# Mutational analysis of a minibinder against a CheX-like domain

The starting design is a 63-residue minibinder that lays two helices against a largely helical face of its target, a chemotaxis phosphatase CheX-like domain-containing protein from Nitrospinota.

Target sequence (possibly one domain of the protein): MQFLESEIQKYNKLVWSTLLGFDIEPESGTYNFSSEDTVTGSVQVTGKWNGVISLYLPSALVARITETMFSLNSGDSSPETKKDAIGELINMIGGNIKSMLPQPSSLSTPIFSMEGQSQQFPYTKRVTECKFVCNGNPFMLSLYEQTKDPNEK

Starting binder sequence: PSEEFRRKLEKFVPVLREELKTYRRRIREAKEKGEPPETIERLIRIFENLGEQLQFVINKLAQ

Co-folded model of the target and the binder:
């Protein structure tokens, strides 16, 4: 998956700089994402390849993204506008990832977990993890491959 | 998408077009230099993925 990780990193850098004006850098390191401070957006991939694409962002970065994307004043974002902003990002990044996976495959609509919530992806294994830093804020994108069909009936 | 996001996507189109031109040039140069086939195939795959992303953005703007 090293080729996929490199392509994901390059495309993320283009998207973040062009759409938001934010420079991001890949980072290798260990950092913990507390559910109390993390917003998660995910999309399910179904078809020839099955799995989940998940984006983990600290709350402060989500506020900055939302304000920038929709030209809002500081402090004016809401959970709904934050979901809209993260949804646009994950749709673009997810579309890029999907184009590199076995076809045909499709993406679900995004599913969100706001601060204090979490998502679990049973019957999957993480096959790719791309860590980044944006203005001192670490964030992560992960790809999970389905290991078995959870709906065997 | 919102009108603000549509305007940001419009700015992304020329960025993607420039990246496609860069990779087209890199593929040509790699062939002329006799680079290994694996290297050339990797560059072609990147170019094709960028082309699909450009088409995705164009389609989204046409909605």
């Amino acid at each position: 998956m090293q080729f996929l990780e490199s392509e994901i990193q390059k495309y993320n850098k283009l998207v973040w700089s062009t759409l938001l004006g934010f420079d991001i850098e890949p980072e290798s390191g260990t950092y913990n994402f507390s559910s109390e401070d993390t917003v998660t957006g995910s999309v399910q991939v179904t078809g020839k390849w099955n799995g989940v694409i998940s984006l983990y962002l600290p709350s402060a970065l989500v506020a900055r993204i939302t304000e920038t994307m929709f030209s809002l004043n500081s402090g004016d974002s809401s959970p709904e506008t934050k979901k809209d902003a993260i949804g646009e990002l994950i749709n673009m990044i997810g579309g890029n990832i999907k184009s590199m996976l076995p076809q045909p495959s499709s993406l679900s609509t995004p599913i969100f977990s706001m601060e204090g919530q979490s998502q679990q992806f049973p019957y999957t294994k993480r096959v790719t993890e791309c860590k980044f830093v944006c203005n001192g804020n670490p964030f992560m994108l992960s790809l999970y491959e389905q290991t078995k069909d959870p709906n065997e009936k | 998408p919102s009108e603000e996001f549509r305007r940001k996507l419009e700015k992304f189109v020329p960025v993607l077009r420039e990246e496609l031109k860069t990779y087209r040039r890199r593929i040509r140069e790699a062939k002329e230099k006799g680079e290994p086939p694996e290297t050339i195939e990797r560059l072609i795959r990147i170019f094709e993925n960028l082309g699909e992303q450009l088409q995705f953005v164009i389609n989204k703007l046409a909605q």

On binder helix 1, Phe5, Lys8, Leu9 and Phe12 cover a hydrophobic target surface that includes Leu14, Val15, Leu19, Met69 and Met92. Helix 2 runs from target Phe3, past Tyr11 and Asn96, to Glu88, which forms a salt bridge with binder Lys60.

All structures and effects on binding described here come from calculation, not experiment. Each candidate is made from, and compared with, the best design so far, called the parent.

## Q53N

Q53N is predicted to weaken binding. In the parent, Gln53 of binder helix 2 hydrogen-bonds to target Tyr11 and the backbone of target Gly95. Asparagine keeps the amide but is one methylene shorter and may not reach these partners, although the candidate has no reliable pose in which to check this.

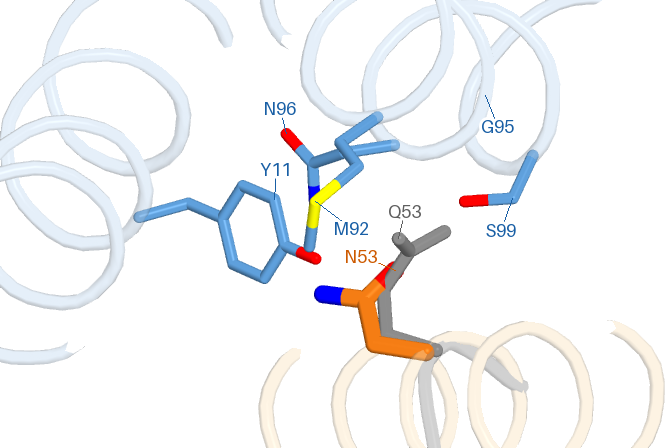
Q53N overlaid on the parent's pose near target Tyr11, Gly95 and Asn96, with the old side chain gray, the new one orange and target residues blue. In every panel, a dashed line is a polar contact in that particular model; the text goes by what most predictions agree on, which may be fewer bonds.

## Q53K

With Q53K, predicted affinity decreases sharply, and the binder cannot be placed with confidence. Lysine lacks the glutamine amide and would bring a positive charge against target Tyr11 and Asn96, where it is probably poorly compensated.

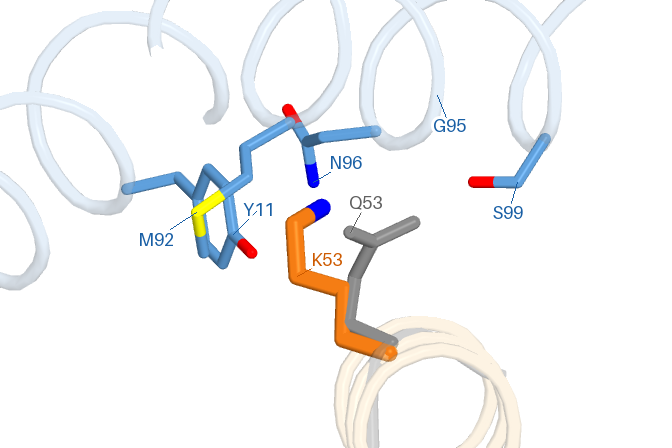
Q53K overlaid on the parent's pose, with target Tyr11, Gly95 and Asn96.

## K8R/E19Q

K8R/E19Q leaves predicted affinity essentially unchanged. Both positions lie on binder helix 1. Arg8 keeps the lysine's hydrogen bond to the target Leu19 backbone and adds one to the Thr68 backbone, but loses packing against Met69. Gln19 rests on target Leu14, as the glutamate does. The mutations could be individually neutral or offset each other, and neither is retained.

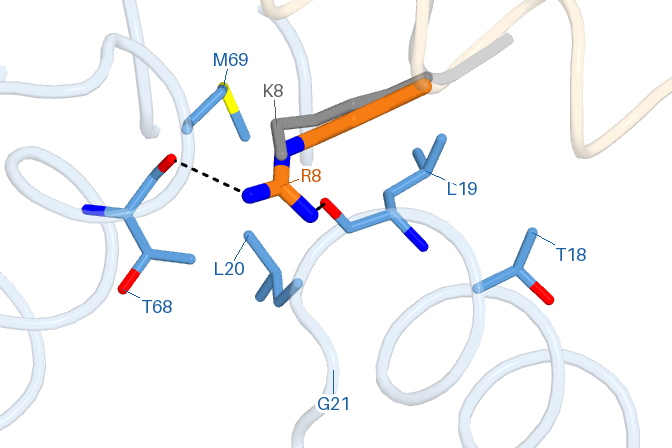
K8R beside target Leu19, Thr68 and Met69.

## F12Y

The calculation disfavors F12Y. Binder Phe12 sits among target Tyr11, Leu14, Val15, Thr18, Leu19 and Met92. A hydroxyl plausibly adds unwelcome bulk and polarity to this mostly hydrophobic site, though the candidate's pose is uncertain.

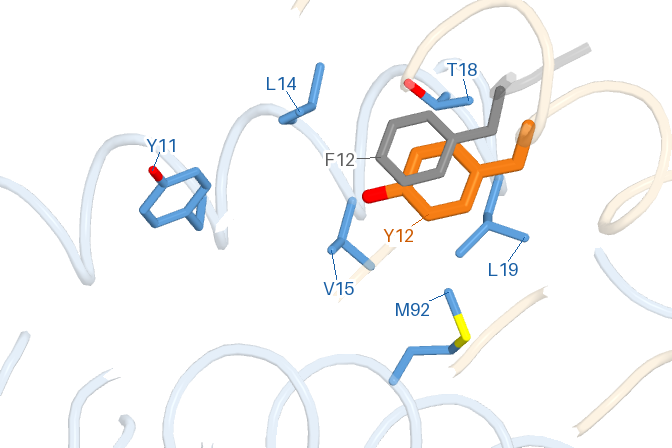
F12Y among target Tyr11, Leu14, Val15, Thr18, Leu19 and Met92.

## E4Q

E4Q ranks about level with the parent. Glu4, near the start of binder helix 1, only grazes target Met69, Phe70 and Ser71. Gln4 packs against Phe70 while binder Ser2 loses that contact, an exchange that may explain the lack of net change.

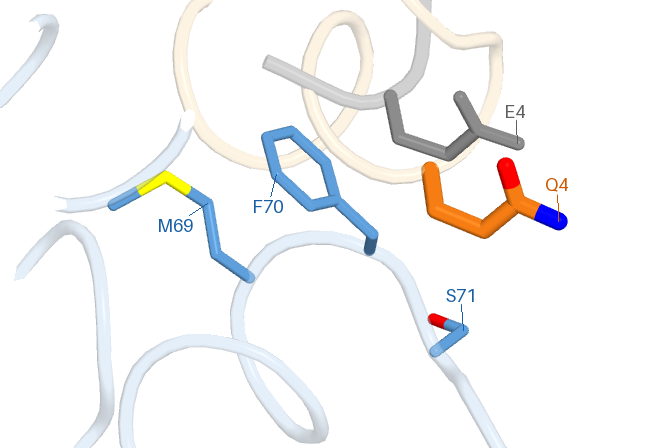
E4Q beside target Met69, Phe70 and Ser71.

## K11Y

K11Y is expected to reduce affinity. Binder Lys11 lies at the interface edge, just brushing target Thr18. An aromatic ring might offer more packing surface than a flexible lysine, but no dependable pose emerges, and the parent's slight contact does not explain the loss.

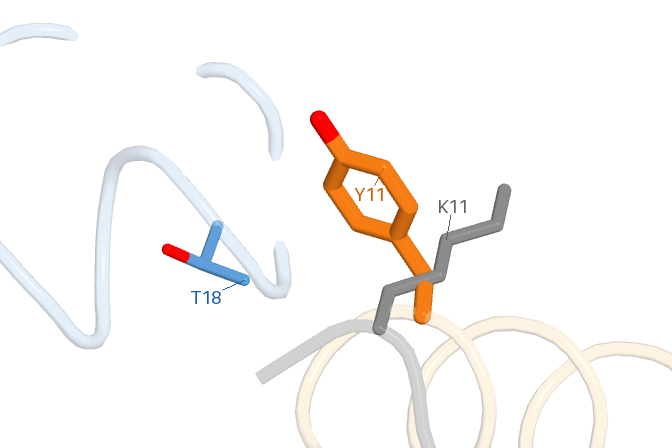
K11Y next to target Thr18.

## F12Y/R45E

F12Y/R45E ranks worse than the parent and yields no trustworthy pose. It again puts a hydroxyl into the hydrophobic site around binder position 12, and reverses the charge of helix 2 residue Arg45, which has only marginal contact with target Phe3. Since F12Y alone is disfavored, the result says little about R45E.

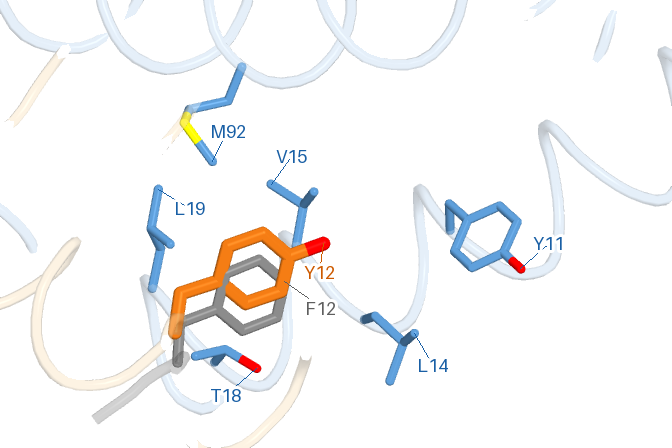
F12Y from the double mutant, with target Tyr11, Val15, Leu19 and Met92.

## K8Y

K8Y is predicted to weaken binding substantially. Binder Lys8 lays its aliphatic stem against target Leu19 and Met69 and hydrogen-bonds to the Leu19 backbone. A rigid ring is unlikely to reproduce both roles, but the candidate's placement is too uncertain to show this.

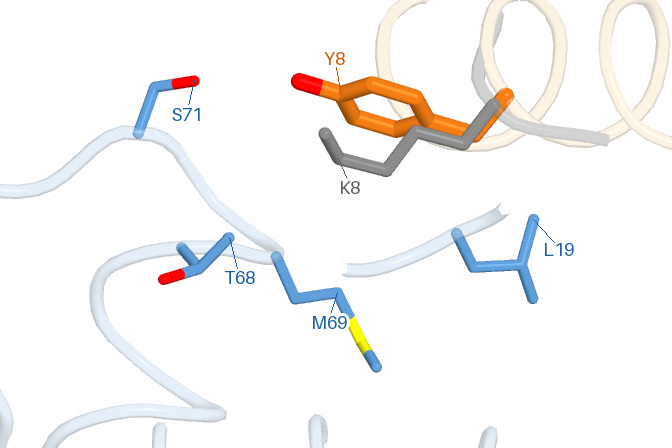
K8Y overlaid on the parent's pose, with target Leu19, Thr68 and Met69.

## L9N

Predicted affinity decreases with L9N. Binder Leu9 packs against target Met92, whereas Asn9 makes no persistent target contact and the binder adopts a different pose. Asparagine is polar and a poor helix former, so both packing and helix 1 may suffer.

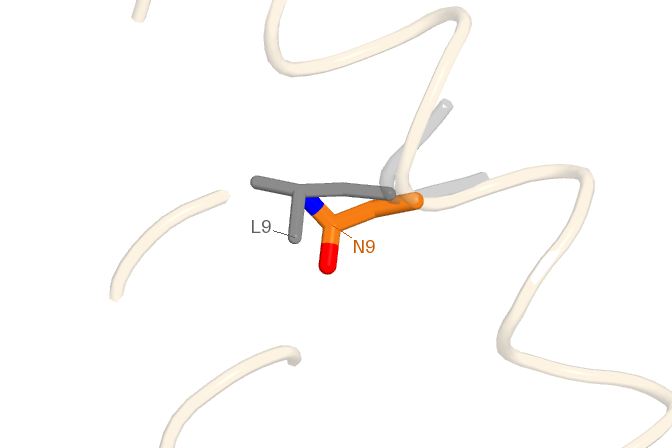
L9N with the parent binder overlaid on the new pose, where no target residue is near enough to be drawn.

## K8R/Q53H

K8R/Q53H is disfavored by the calculation, which finds no convincing pose. Arginine alters the binder's contact with target Leu19 and Met69, while histidine puts a ring where glutamine bonds to target Tyr11 and Gly95. The other position 53 results make histidine suspect, but the two effects cannot be separated.

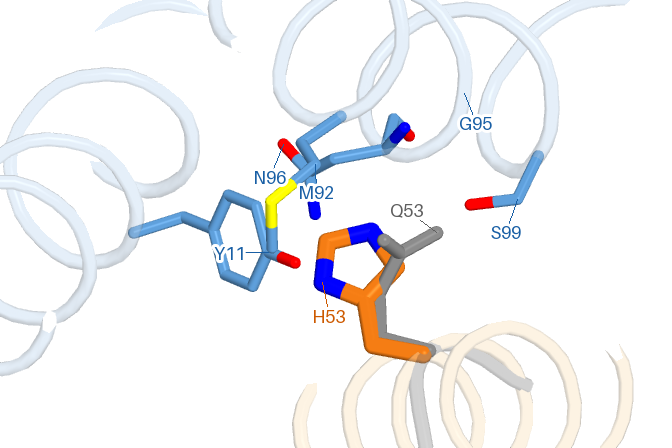
Q53H overlaid on the parent's pose, with target Tyr11, Gly95 and Asn96.

## K8H

K8H ranks far worse than the parent, with no well-defined pose. Histidine is shorter than lysine and mostly uncharged, and probably cannot both lie along target Leu19 and Met69 and reach the backbone. Like K8Y, it suggests that rings fit poorly here.

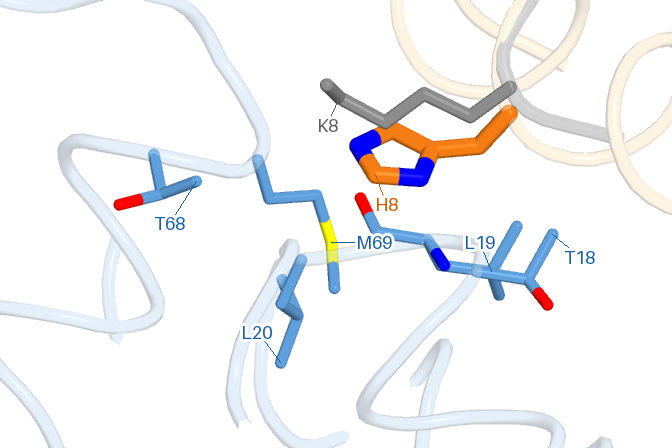
K8H overlaid on the parent's pose, with target Leu19, Thr68 and Met69.

## P14E/N49S

P14E/N49S is predicted to strengthen binding and becomes the parent. On binder helix 2, Asn49 packs against target Met100, whereas the smaller Ser49 hydrogen-bonds to the backbone and side chain of target Asn96 and to Ser99. Binder position 14 has no stable target contact in either form, but removing a mid-helix proline may regularize helix 1. Either mutation could account for the gain.

Elsewhere, binder Glu4 gains a hydrogen bond to target Ser71 and binder Lys11 packs against target Thr18. Binder Ser2 leaves target Phe70, and binder Gln53 loses its hydrogen bond to target Tyr11, which therefore seems dispensable.

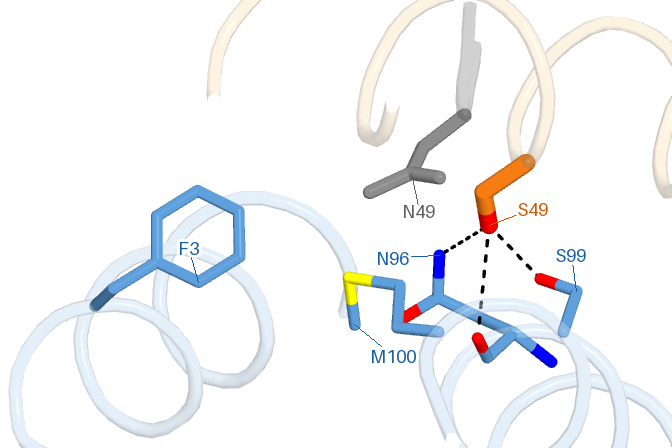
N49S beside target Asn96, Ser99 and Met100.

## E4P

Predicted affinity increases with E4P, which is carried forward. Binder Pro4 trades the glutamate's hydrogen bond to target Ser71 for packing against Phe70 and Ser71. Binder Lys8 gains contact with target Met69, while binder Phe12 loses target Leu19. Proline is well tolerated in the first turn of a helix, and since glutamine at this position is neutral, the benefit may come from the ring's shape and rigidity more than from removing charge.

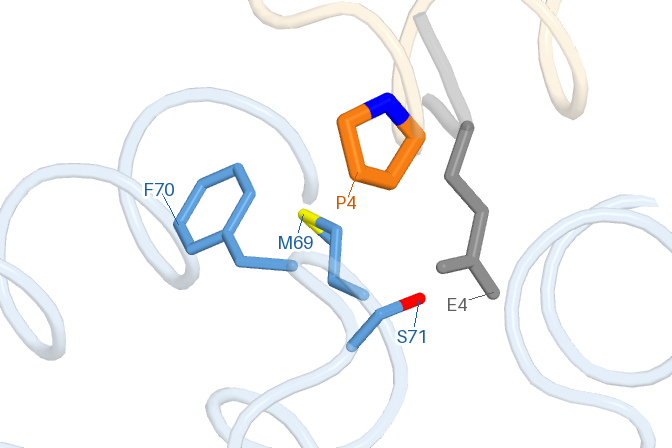
E4P beside target Met69, Phe70 and Ser71.

## L9E/Q53M

L9E/Q53M is expected to reduce affinity greatly. Binder Glu9 gives up the leucine's contact with target Met92 and lies against target Glu88, bringing like charges together. Binder Met53 still touches target Asn96 but loses packing on Tyr11 and the hydrogen bonds to the Gly95 and Asn96 backbone. New hydrogen bonds elsewhere, including binder Tyr23 to target Lys10, apparently do not compensate. Both mutations may contribute.

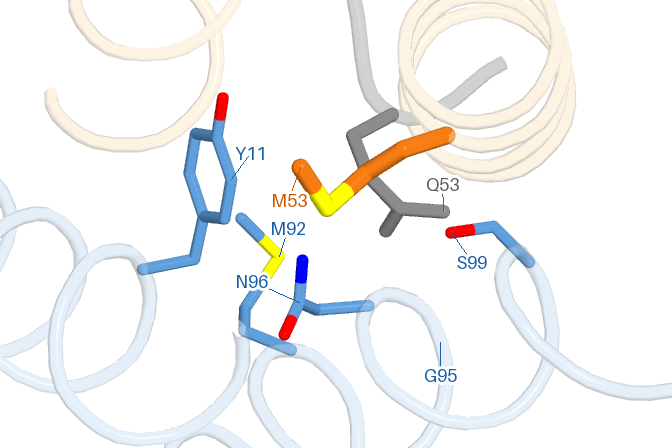
Q53M beside target Tyr11, Gly95 and Asn96.

## F12Y on the E4P/P14E/N49S parent

On this parent, F12Y is strongly disfavored by the calculation. Binder Tyr12 hydrogen-bonds to target Asn96 but no longer packs against target Tyr11. On helix 2, Ser49 loses its bond to the Asn96 side chain, and Gln53 loses both its Tyr11 packing and its bond to the Gly95 backbone. The hydroxyl appears to gain a partner at the expense of the neighboring polar network.

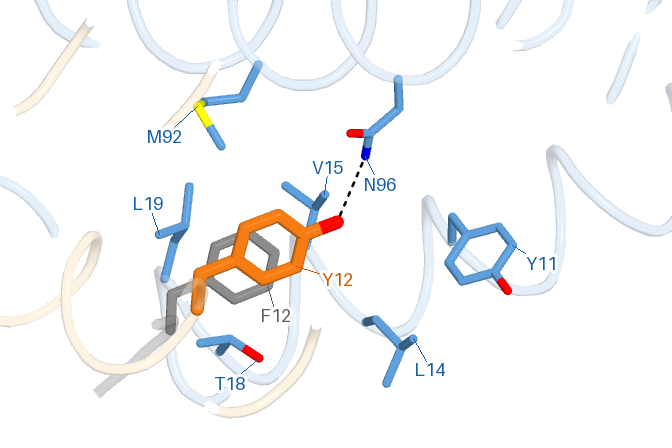
F12Y with target Tyr11, Val15, Met92 and Asn96.

## E19Q

E19Q ranks better and joins the parent. Binder residue 19 packs against target Leu14 before and after, so the contacts do not explain the gain. A neutral amide may be less costly than a carboxylate beside a hydrophobic side chain. The earlier neutral K8R/E19Q result involves both another mutation and a different parent.

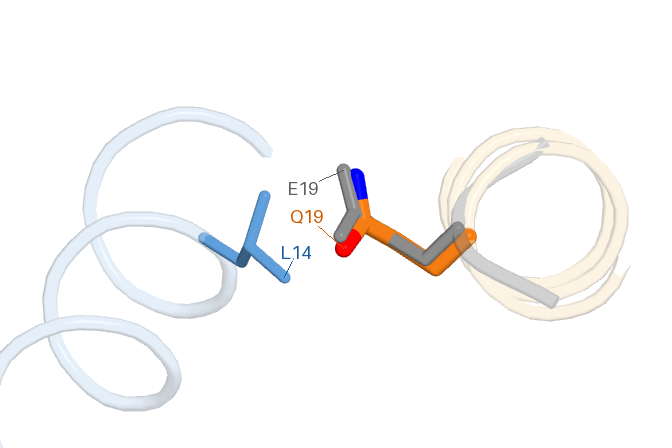
E19Q against target Leu14.

## K8R/F12Y

K8R/F12Y causes a large drop in predicted affinity. Binder Arg8 bonds to the target Thr68 backbone but leaves Met69. Binder Tyr12 loses target Tyr11 and Leu14 while touching Met92, and binder Ser49 loses its hydrogen bonds to target Asn96. A new salt bridge from binder Arg42 to target Glu7 does not rescue the candidate. The pattern resembles F12Y alone, though arginine may share responsibility.

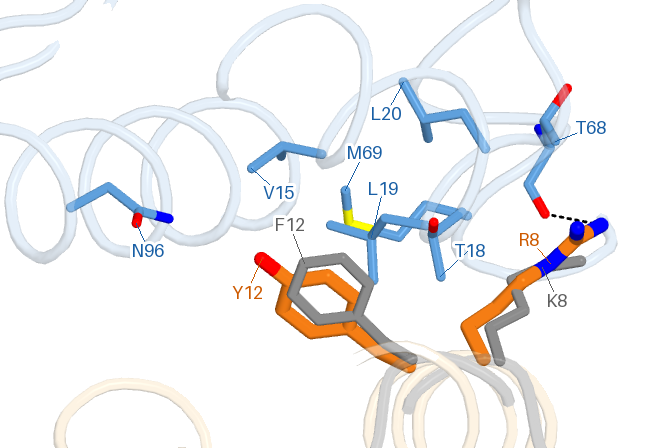
K8R and F12Y with target Val15, Leu19, Thr68, Met69 and Asn96.

## R45K

R45K has no appreciable effect on predicted binding and is not kept. Binder Arg45 now packs against target Phe3 and Met100. Lysine preserves the charge and the Met100 contact, while binder Ile46 takes up contact with Phe3, which may offset the loss.

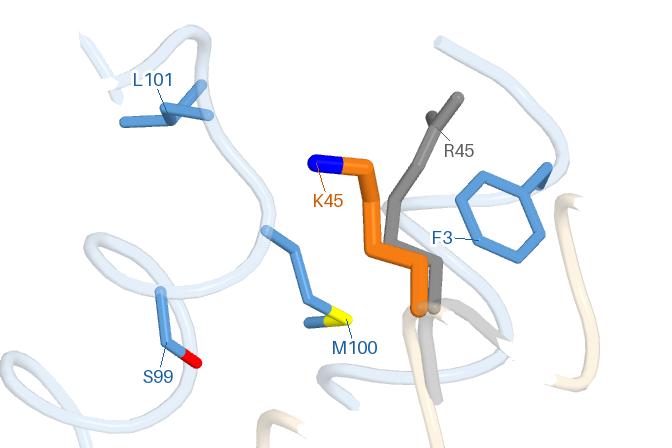
R45K near target Phe3 and Met100.

## K8R

Alone, K8R is predicted to weaken binding. Binder Arg8 hydrogen-bonds to the backbone of target Leu19 and Thr68 but loses the lysine's packing on Met69. Binder Phe5 also loses target Leu19, although binder Phe12 and Val15 gain packing. The added hydrogen bonds seem not to repay the rearrangement. A similar cost might have masked a benefit of E19Q in K8R/E19Q.

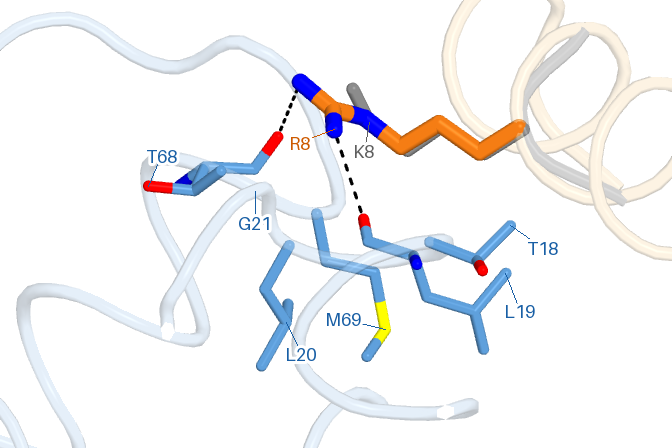
K8R beside target Leu19, Thr68 and Met69.

## Final design

The best design is E4P/P14E/E19Q/N49S. It ranks far better than the starting design, and its interface is predicted with confidence.

Final binder sequence: PSEPFRRKLEKFVEVLREQLKTYRRRIREAKEKGEPPETIERLIRIFESLGEQLQFVINKLAQ

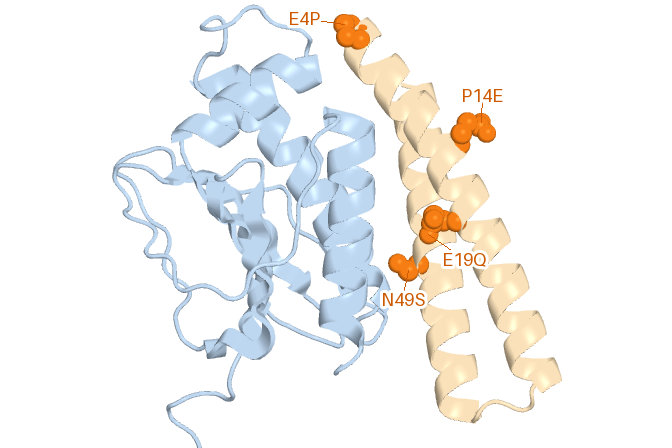
The final complex, with the target pale blue, the binder pale orange and side chains that differ from the start as orange spheres.

## What the target wants from a binder

On helix 1, the predictions favor hydrophobic coverage. Binder Phe12 covers target Tyr11, Leu14, Val15 and Thr18, and binder Lys8 lies along target Leu19 and Met69 beside Phe5, which is not varied here. Proline suits binder position 4, next to target Ser71, and neutral glutamine suits position 19, against target Leu14. Leucine remains preferred at position 9, despite lacking a steady contact in the final model.

On helix 2, they favor closely fitted polar groups: Gln53 reaching the target Gly95 backbone, and Ser49 bonding to target Asn96 and Ser99, the latter assessed only together with removal of binder Pro14. Position 45 accepts arginine or lysine. The salt bridge from binder Lys60 to target Glu88 persists, while binder Arg26 lies near the like-charged target Lys10; neither is tested.

The calculations argue against tyrosine at binder positions 11 and 12, rings or arginine at 8, polar or acidic residues at 9, and the tested replacements for Gln53. Extra hydrogen bonds are not favored here when they come with the loss of existing packing or neighboring bonds.